The target is Immunity protein 50 of a polymorphic toxin system, from Granulicella aggregans.

Target sequence: MQVLDIQGYSYEPSEGLLRTLNRSLVTSGGWVIDRRPISSTNYEFTLEIELRFVLDLYAGVIASGVELTRANHLAFTDLCTCRLHLKGSSELRQIIGIRLEVCFLSQQGSNALLHPGYSVA

Starting nanobody, numbered sequentially rather than by an antibody scheme: QVQLVEYGGGSVQAGGYLRLSCVASGSTFDIELMGWYRQAPGKERELVASILRDGRTSYADSVKGRFTISRDNAKNTVYLQMNSLKPEDTAVYYCAANGVDDDPNPYWGQGTQVTVSS

The predicted pose of the binder on its target:
């Protein structure tokens, strides 16, 4: 199973955004296999989804209030660019995994410099 | 809390059919995604089929065209019609459900054995 790693951030409180994000992921057809804190400020979602639904999932991630860098936006839109038959391919029905990490910058305070690719939403 | 109970497993010959059902009970109003995973001995648990509340479905390539998932939202029940069964379909089948607002992790049933003999 192919697994894609995506990183995002938010200045919103983690409790509300995590709930909104979970709803968006599941209603897009994504199985949330696990959600866990990986630090005091970062959470990781482990997801499984059929590739043909990934654009709906991407829209849901954005709608939940998660901010992505340009690189992560491109990674989402190009999920299968290297080894998969993207756009016009015969099979968009494979199951893929996604590890989505969200950093809550309001909880970091002075440590914002640890994420030098991220912009304020 | 949500509990999932599977029914309908058993032994059949290749080419046969089985219908699994899974009844959800407890605080089920929050459940959006229901489906089936399976695990054969020595293999990882794999997604077989899923269905959203609005009826959209997803299938693993290995079962497409042979298995059909459906749900009855009023009964909080999901069904898996398994046709043209193969020995490779032999596994423990687990019902799974994801809610949207509360617990992010899936609820899992205890599993039901499906055995397909040649």
């Amino acid at each position: 199973m192919q697994v894609l790693d995506i990183q995002g951030y938010s200045y919103e409180p983690s409790e509300g955004l995590l709930r909104t994000l979970n709803r968006s992921l599941v209603t897009s057809g994504g199985w949330v296999i696990d959600r866990r804190p990986i630090s005091s400020t970062n959470y990781e979602f482990t997801l499984e989804i059929e590739l043909r639904f990934v654009l709906d999932l991407y829209a849901g991630v954005i709608a939940s209030g998660v901010e992505l860098t340009r690189a992560n936006h491109l990674a989402f839109t190009d999920l299968c660019t290297c080894r998969l038959h993207l756009k016009g391919s015969s099979e968009l029905r494979q199951i893929i995994g996604i590890r989505l990490e969200v950093c809550f910058l309001s909880q970091q305070g002075s440590n914002a410099l640890l994420h030098p690719g991220y912009s304020v939403a | 809390q949500v509990q999932l109970v599977e029914y309908g497993g058993g032994s059949v010959q290749a080419g046969g059919y089985l219908r699994l059902s899974c009844v959800a009970s407890g605080s089920t109003f929050d459940i959006e995604l229901m489906g089936w995973y399976r695990q054969a001995p020595g293999k990882e648990r794999e997604l077989v089929a899923s269905i959203l509340r609005d009826g959209r479905t997803s299938y693993a390539d290995s079962v497409k065209g042979r298995f059909t998932i459906s749900r009855d939202n009023a009964k909080n029940t999901v069904y898996l019609q398994m046709n043209s069964l193969k020995p490779e379909d032999t596994a423990v089948y687990y019902c799974a459900a994801n809610g949207v607002d509360d617990d992010p992790n899936p609820y899992w049933g205890q599993g039901t054995q499906v055995t397909v003999s040649s």

All structures and outcomes here are a model's predictions, plausible but never measured.

## Candidate 1

Ser50 to Leu and Arg56 to Leu, both in CDR2, sent computed binding sharply down. Ser50 had rested against target Trp31, and Arg56 had hydrogen-bonded to the target's Thr27 backbone, which a leucine side chain cannot do. The model could not place this variant reliably, and the starting design remained the parent.

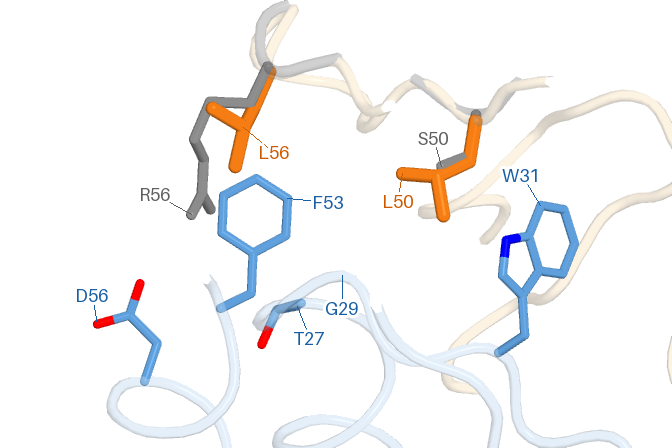
Ser50 to Leu and Arg56 to Leu on the parent's pose near Thr27 and Trp31, with old side chains gray, new ones orange and target residues blue. Here and below, any dashes link polar atoms that lie close in one sampled model; the text follows the consensus of the predictions, so the two can differ.

## Candidate 2

With Gly35 to Leu in CDR1 and Leu52 to Tyr in CDR2, the design ranked far lower. Gly35 had grazed target Trp31, while Leu52 lay against target Thr27 and Gly29. No dependable pose emerged, perhaps because the larger side chains lacked room.

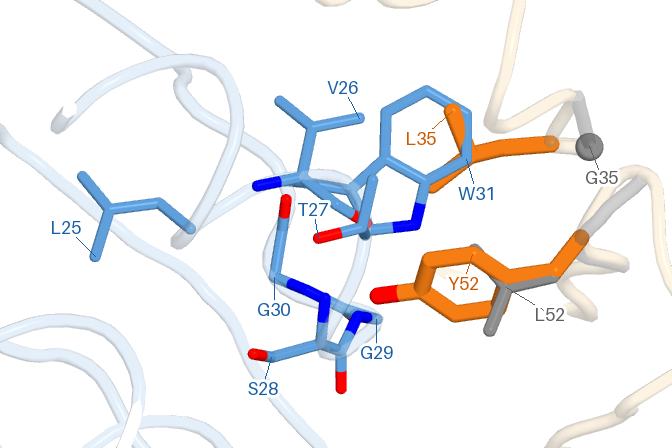
Gly35 to Leu and Leu52 to Tyr on the parent's pose, near target Thr27, Gly29 and Trp31.

## Candidate 3

Arg56 to Asn, with Ala97 to Ile in CDR3, was predicted to be harmful. The shorter asparagine lost the hydrogen bond to target Thr27, and binder Leu52 left that residue too. Ile97, like the alanine, only brushed target Trp31, so it apparently offered little in return.

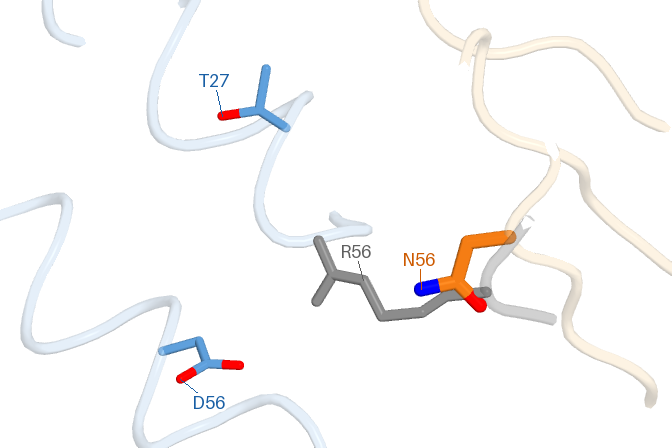
Arg56 to Asn, with target Thr27 and Asp56.

## Candidate 4

Leu33 to Phe in CDR1 and Asn98 to Arg in CDR3 proved far inferior by the score. Both original residues had touched target Trp31, and Asn98 also met Val26 and hydrogen-bonded to the Val32 backbone. The pose became uncertain, possibly through crowding of this largely nonpolar patch.

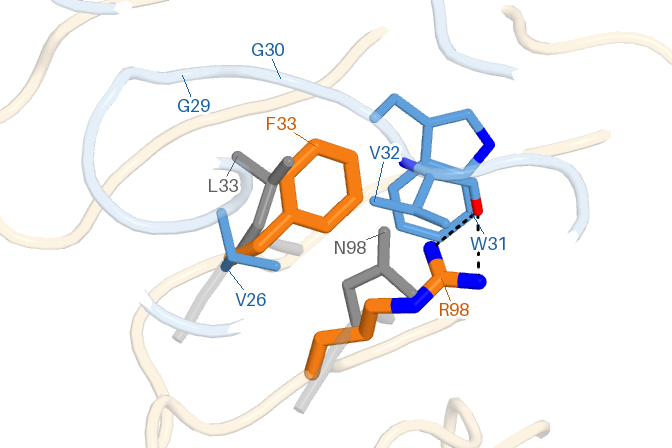
Leu33 to Phe and Asn98 to Arg, near target Val26, Trp31 and Val32.

## Candidate 5

Tyr59 to Met in CDR2 and Asp102 to Pro in CDR3 raised computed binding, giving a new parent. Neither residue made much contact before or after. Binder Asp30 gained a backbone hydrogen bond to target Arg23, while Asn98 lost its hold on target Trp31 and Val32. Proline may have stiffened the loop usefully, but the contacts do not explain the gain.

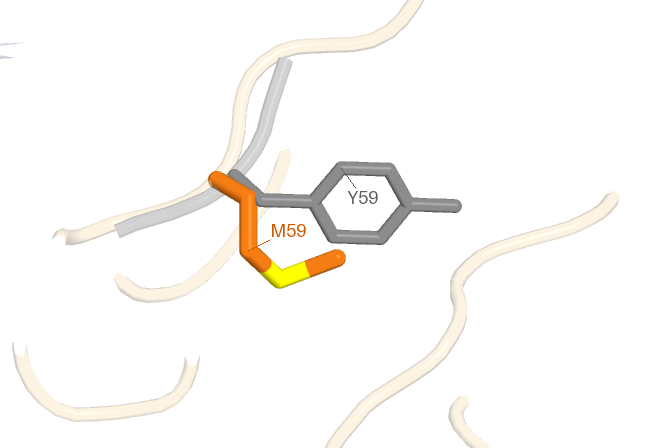
Tyr59 to Met, with no target residue close enough to draw.

## Candidate 6

Asp30 to Ser in CDR1 and Ser58 to Tyr in CDR2 were predicted to be very harmful. Position 30 lost its backbone bond to target Arg23. Tyr58 lay against target Glu50 and Ile95 but gave up the serine's hydrogen bond to Glu50, perhaps a poor exchange.

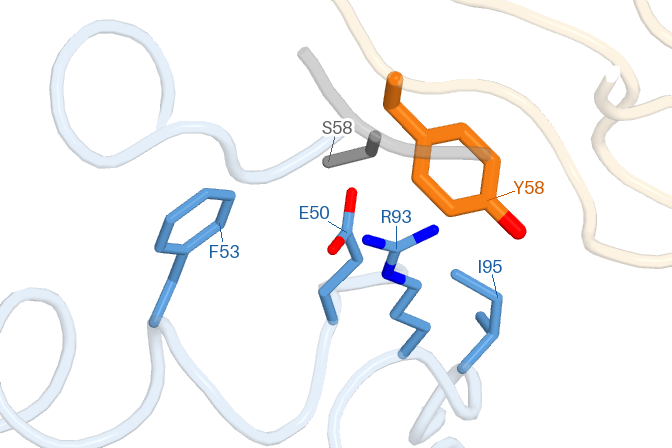
Ser58 to Tyr, with target Glu50, Phe53 and Ile95.

## Candidate 7

Computed binding fell steeply with Leu33 to Pro and, in CDR3, Asp101 to Gln, and no reliable pose remained. In the parent, Leu33 covered part of target Trp31 and Asp101 formed a salt bridge with target Arg19. Proline could have distorted CDR1, and glutamine lacks the bridge's negative charge.

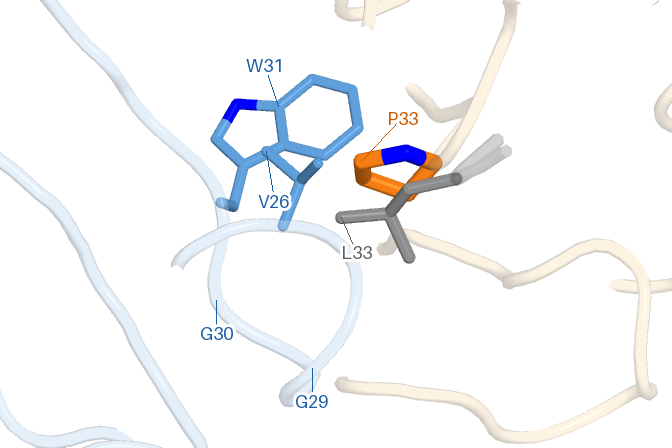
Leu33 to Pro, near target Val26, Gly29 and Trp31.

## Candidate 8

Asn98 to Asp and Pro104 to Asp, both in CDR3, ranked far below the parent. Asn98 had sat against target Val26, and Pro104 against target Arg35. With the pose unresolved, I can only suspect that a carboxylate was costly to bury beside the valine.

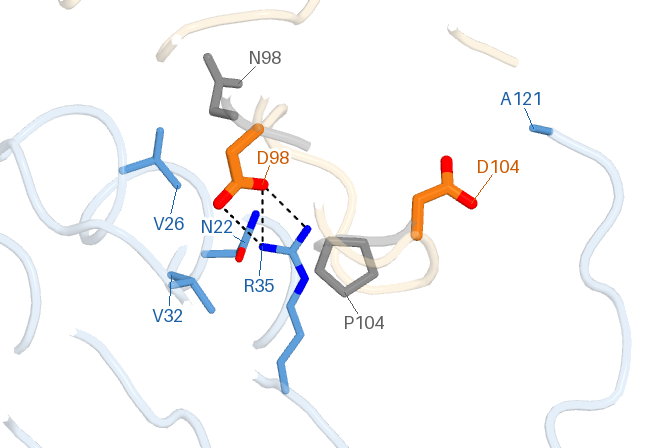
Asn98 to Asp and Pro104 to Asp, near target Val26, Val32 and Arg35.

## Candidate 9

The CDR3 pair Asn105 to Asp and Pro106 to Thr was inferior by the score. Asp105 formed a new salt bridge with target Arg35, and Thr106 hydrogen-bonded to Arg35 and the Val32 backbone. However, the proline's nonpolar contacts with target Val32 and Ile33 disappeared. Exposed polar bonds compete with water and may not have repaid that loss.

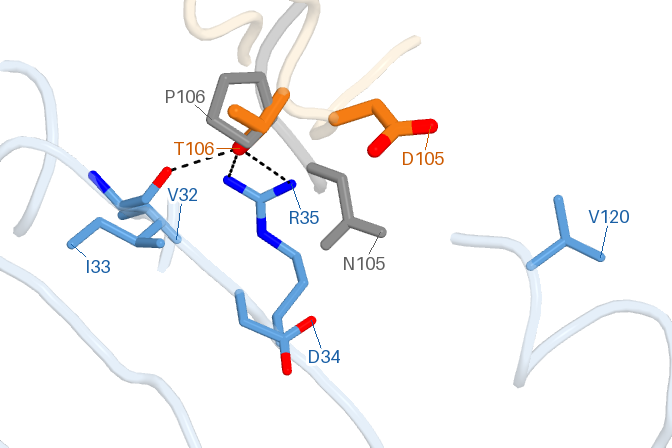
Asn105 to Asp and Pro106 to Thr, with target Val32, Ile33 and Arg35.

## Candidate 10

Met59 to Ser and Pro104 to Trp lowered computed binding. Position 59 stayed at the margin of the interface, and the tryptophan only skimmed target Arg35, where proline had sat snugly. Binder Asn98 recovered its bond to target Val32, which evidently was not enough.

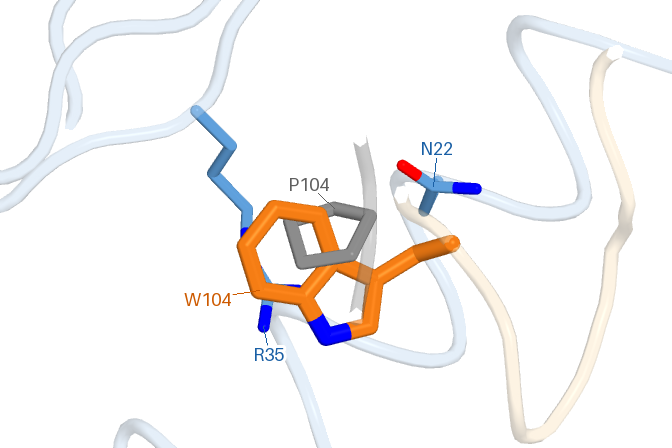
Pro104 to Trp, with target Asn22 and Arg35.

## Candidate 11

Replacing Asp30 with Leu and, in CDR3, Ala96 with Asn was predicted to do severe harm. Asp30 had made a backbone bond to target Arg23, and Ala96 had been tucked against target Trp31. The model found no convincing arrangement; a larger, polar amide may fit badly against that ring.

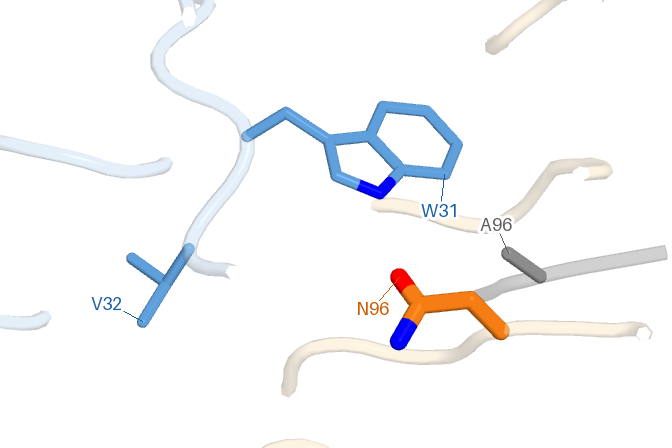
Ala96 to Asn, near target Trp31 and Val32.

## Candidate 12

Leu33 to Arg and Asn98 to Gly ranked much lower, leaving the pose in doubt. The pair put a charge where leucine had met target Trp31 and removed the side chain that had met target Val26. Either could have undermined the nonpolar centre of the site.

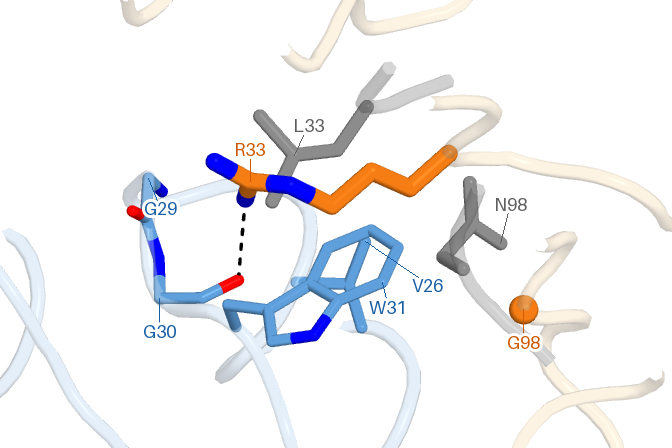
Leu33 to Arg and Asn98 to Gly, near target Val26 and Trp31.

## Candidate 13

Asn98 to Gln and Pro106 to Ile were predicted to be helpful, and this design became the parent. Where Asn98 had touched only target Val26, the longer glutamine also reached Trp31 and Val32 and hydrogen-bonded to the Val32 backbone. Position 106 traded target Val32 and Ile33 for Trp31, and binder Leu33 spread onto target Val26 and Gly29. Fuller enclosure of the tryptophan is a plausible reason, though the credit belongs to the pair.

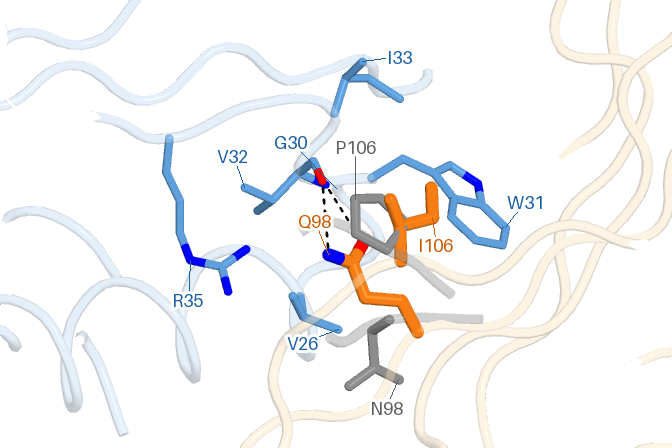
Asn98 to Gln and Pro106 to Ile, with target Val26, Trp31 and Val32.

## Candidate 14

Ser58 to Asp with Ile106 to Phe drove computed binding far down. Asp58 gained a salt bridge with target Arg52 but sat close to the like charge of target Glu50. Phe106 kept target Trp31 and added Ile33, yet binder Tyr37 lost its hydrogen bond to target Glu48. Repulsion or bulk may have shifted the fit.

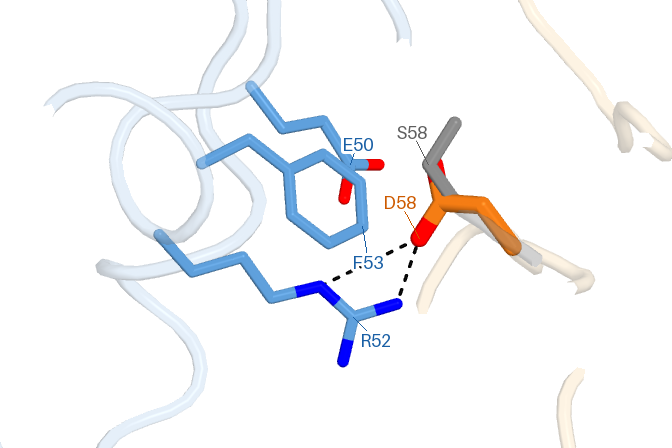
Ser58 to Asp, with target Glu50, Arg52 and Phe53.

## Candidate 15

Gln98 to Met and Asn105 to Gln ranked below the parent. Methionine touched the same target residues as glutamine but could not donate the hydrogen bond to the Val32 backbone. Gln105 lost the asparagine's bond to target Arg35. Those losses probably outweighed a new salt bridge from binder Asp103 to Arg35.

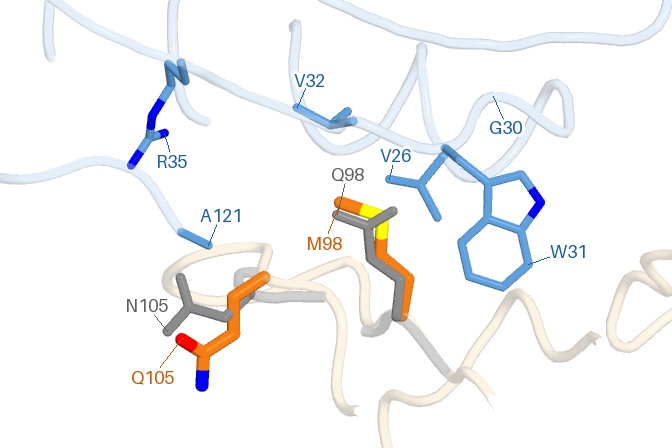
Gln98 to Met and Asn105 to Gln, with target Trp31, Val32 and Arg35.

## Candidate 16

Leu33 to Phe and Gly35 to Phe were markedly inferior by the score. Leu33 had fitted among target Val26, Gly29 and Trp31, with Gly35 just at the tryptophan's edge. The variant had no trustworthy pose, suggesting too little space for the added rings.

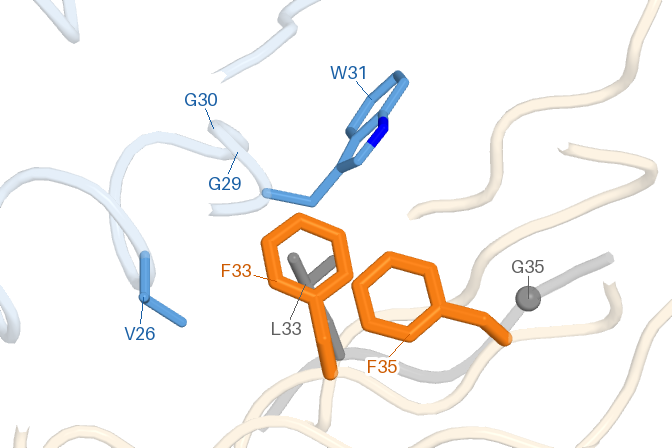
Leu33 to Phe and Gly35 to Phe, near target Val26, Gly29 and Trp31.

## Candidate 17

Computed binding went down with Val100 to Leu and Asp101 to Trp in CDR3. Leucine kept the valine's contacts with target Arg23 and Val26. Tryptophan still lay along target Arg19 but could not form the salt bridge, the likelier source of the drop.

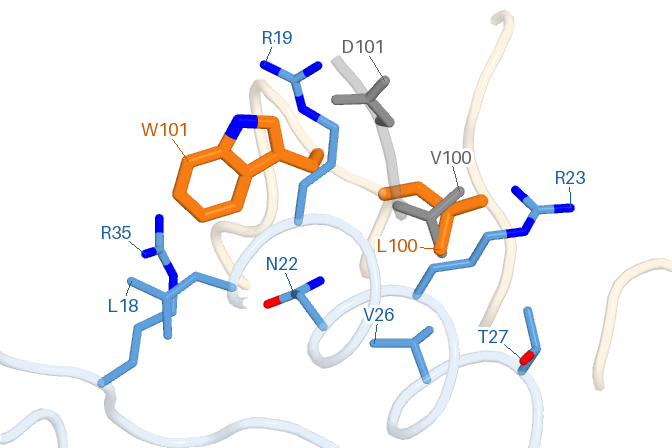
Val100 to Leu and Asp101 to Trp, with target Arg19, Arg23 and Val26.

## Candidate 18

Leu33 to Gln and Pro102 to Met were predicted to be harmful. Gln33 left target Gly29 but hydrogen-bonded to Trp31 and the Gly30 backbone. Met102 reached target Leu18, Arg19, Asn22 and Arg35, where proline had made no lasting contact. These gains leave the result unexplained, although burying an amide or loosening the loop could have been costly.

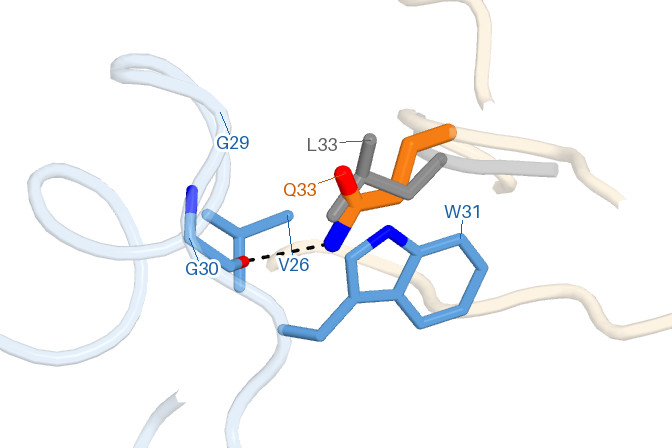
Leu33 to Gln, with target Val26, Gly30 and Trp31.

## Candidate 19

Ser58 to Gly and Met59 to Tyr ranked higher and were carried forward. Glycine largely gave up the serine's contacts with target Glu50 and Phe53, and the restored Tyr59 lost the methionine's backbone bond to Glu50. Instead, binder Ser50 hydrogen-bonded to Glu50 and framework Leu47 settled against it, while framework Lys64 moved away from the like-charged target Arg93. Removing a side chain may have let CDR2 seat better.

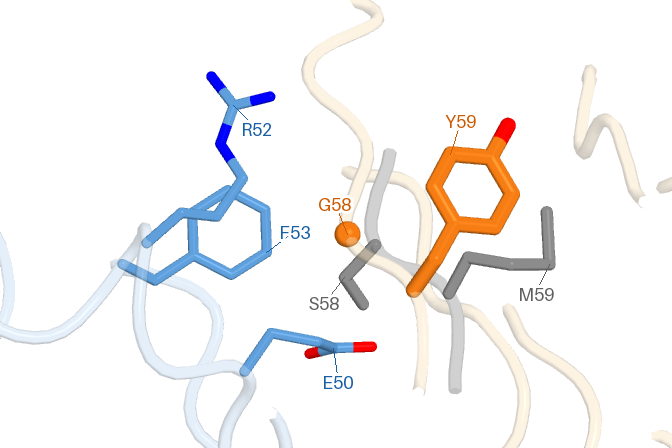
Ser58 to Gly and Met59 to Tyr, with target Glu50, Arg52 and Phe53.

## The final design and its target

Candidate 19 was the best overall, ranking far above the start with a confidently modelled interface. It carried Ser58 to Gly, Asn98 to Gln, Asp102 to Pro and Pro106 to Ile.

Final sequence: QVQLVEYGGGSVQAGGYLRLSCVASGSTFDIELMGWYRQAPGKERELVASILRDGRTGYADSVKGRFTISRDNAKNTVYLQMNSLKPEDTAVYYCAAQGVDPDPNIYWGQGTQVTVSS

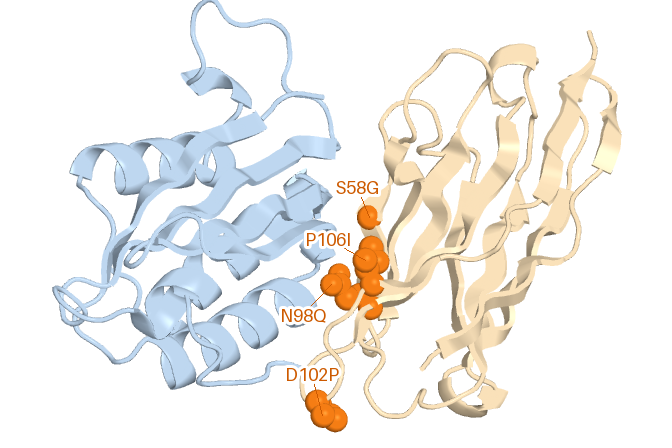
The final complex, with the target pale blue, the binder pale orange and side chains that differ from the start as orange spheres.

Because replacements came in pairs, preferences at single positions remain inferences. The predictions favored a close, mostly nonpolar fit around target Trp31 and Val26, supplied by binder Leu33, Tyr37, Leu47, Ala96, Val100 and Ile106. Gln98 suited this patch, combining reach with a hydrogen bond to the target's Val32 backbone. Every candidate that replaced Leu33, enlarged Gly35 or put a charge at position 98 ranked lower.

Near target Glu50, the predictions favored small binder residues, with Ser50 as a hydrogen-bond partner and glycine at 58 rather than tyrosine or aspartate. At the edges, they favored keeping Arg56, which finally paired with target Asp56, along with Asp101 near target Arg19, Pro102 in the loop and Pro104 against target Arg35. They gave little support to extra bulk, or to new polar bonds bought at the expense of nonpolar contact.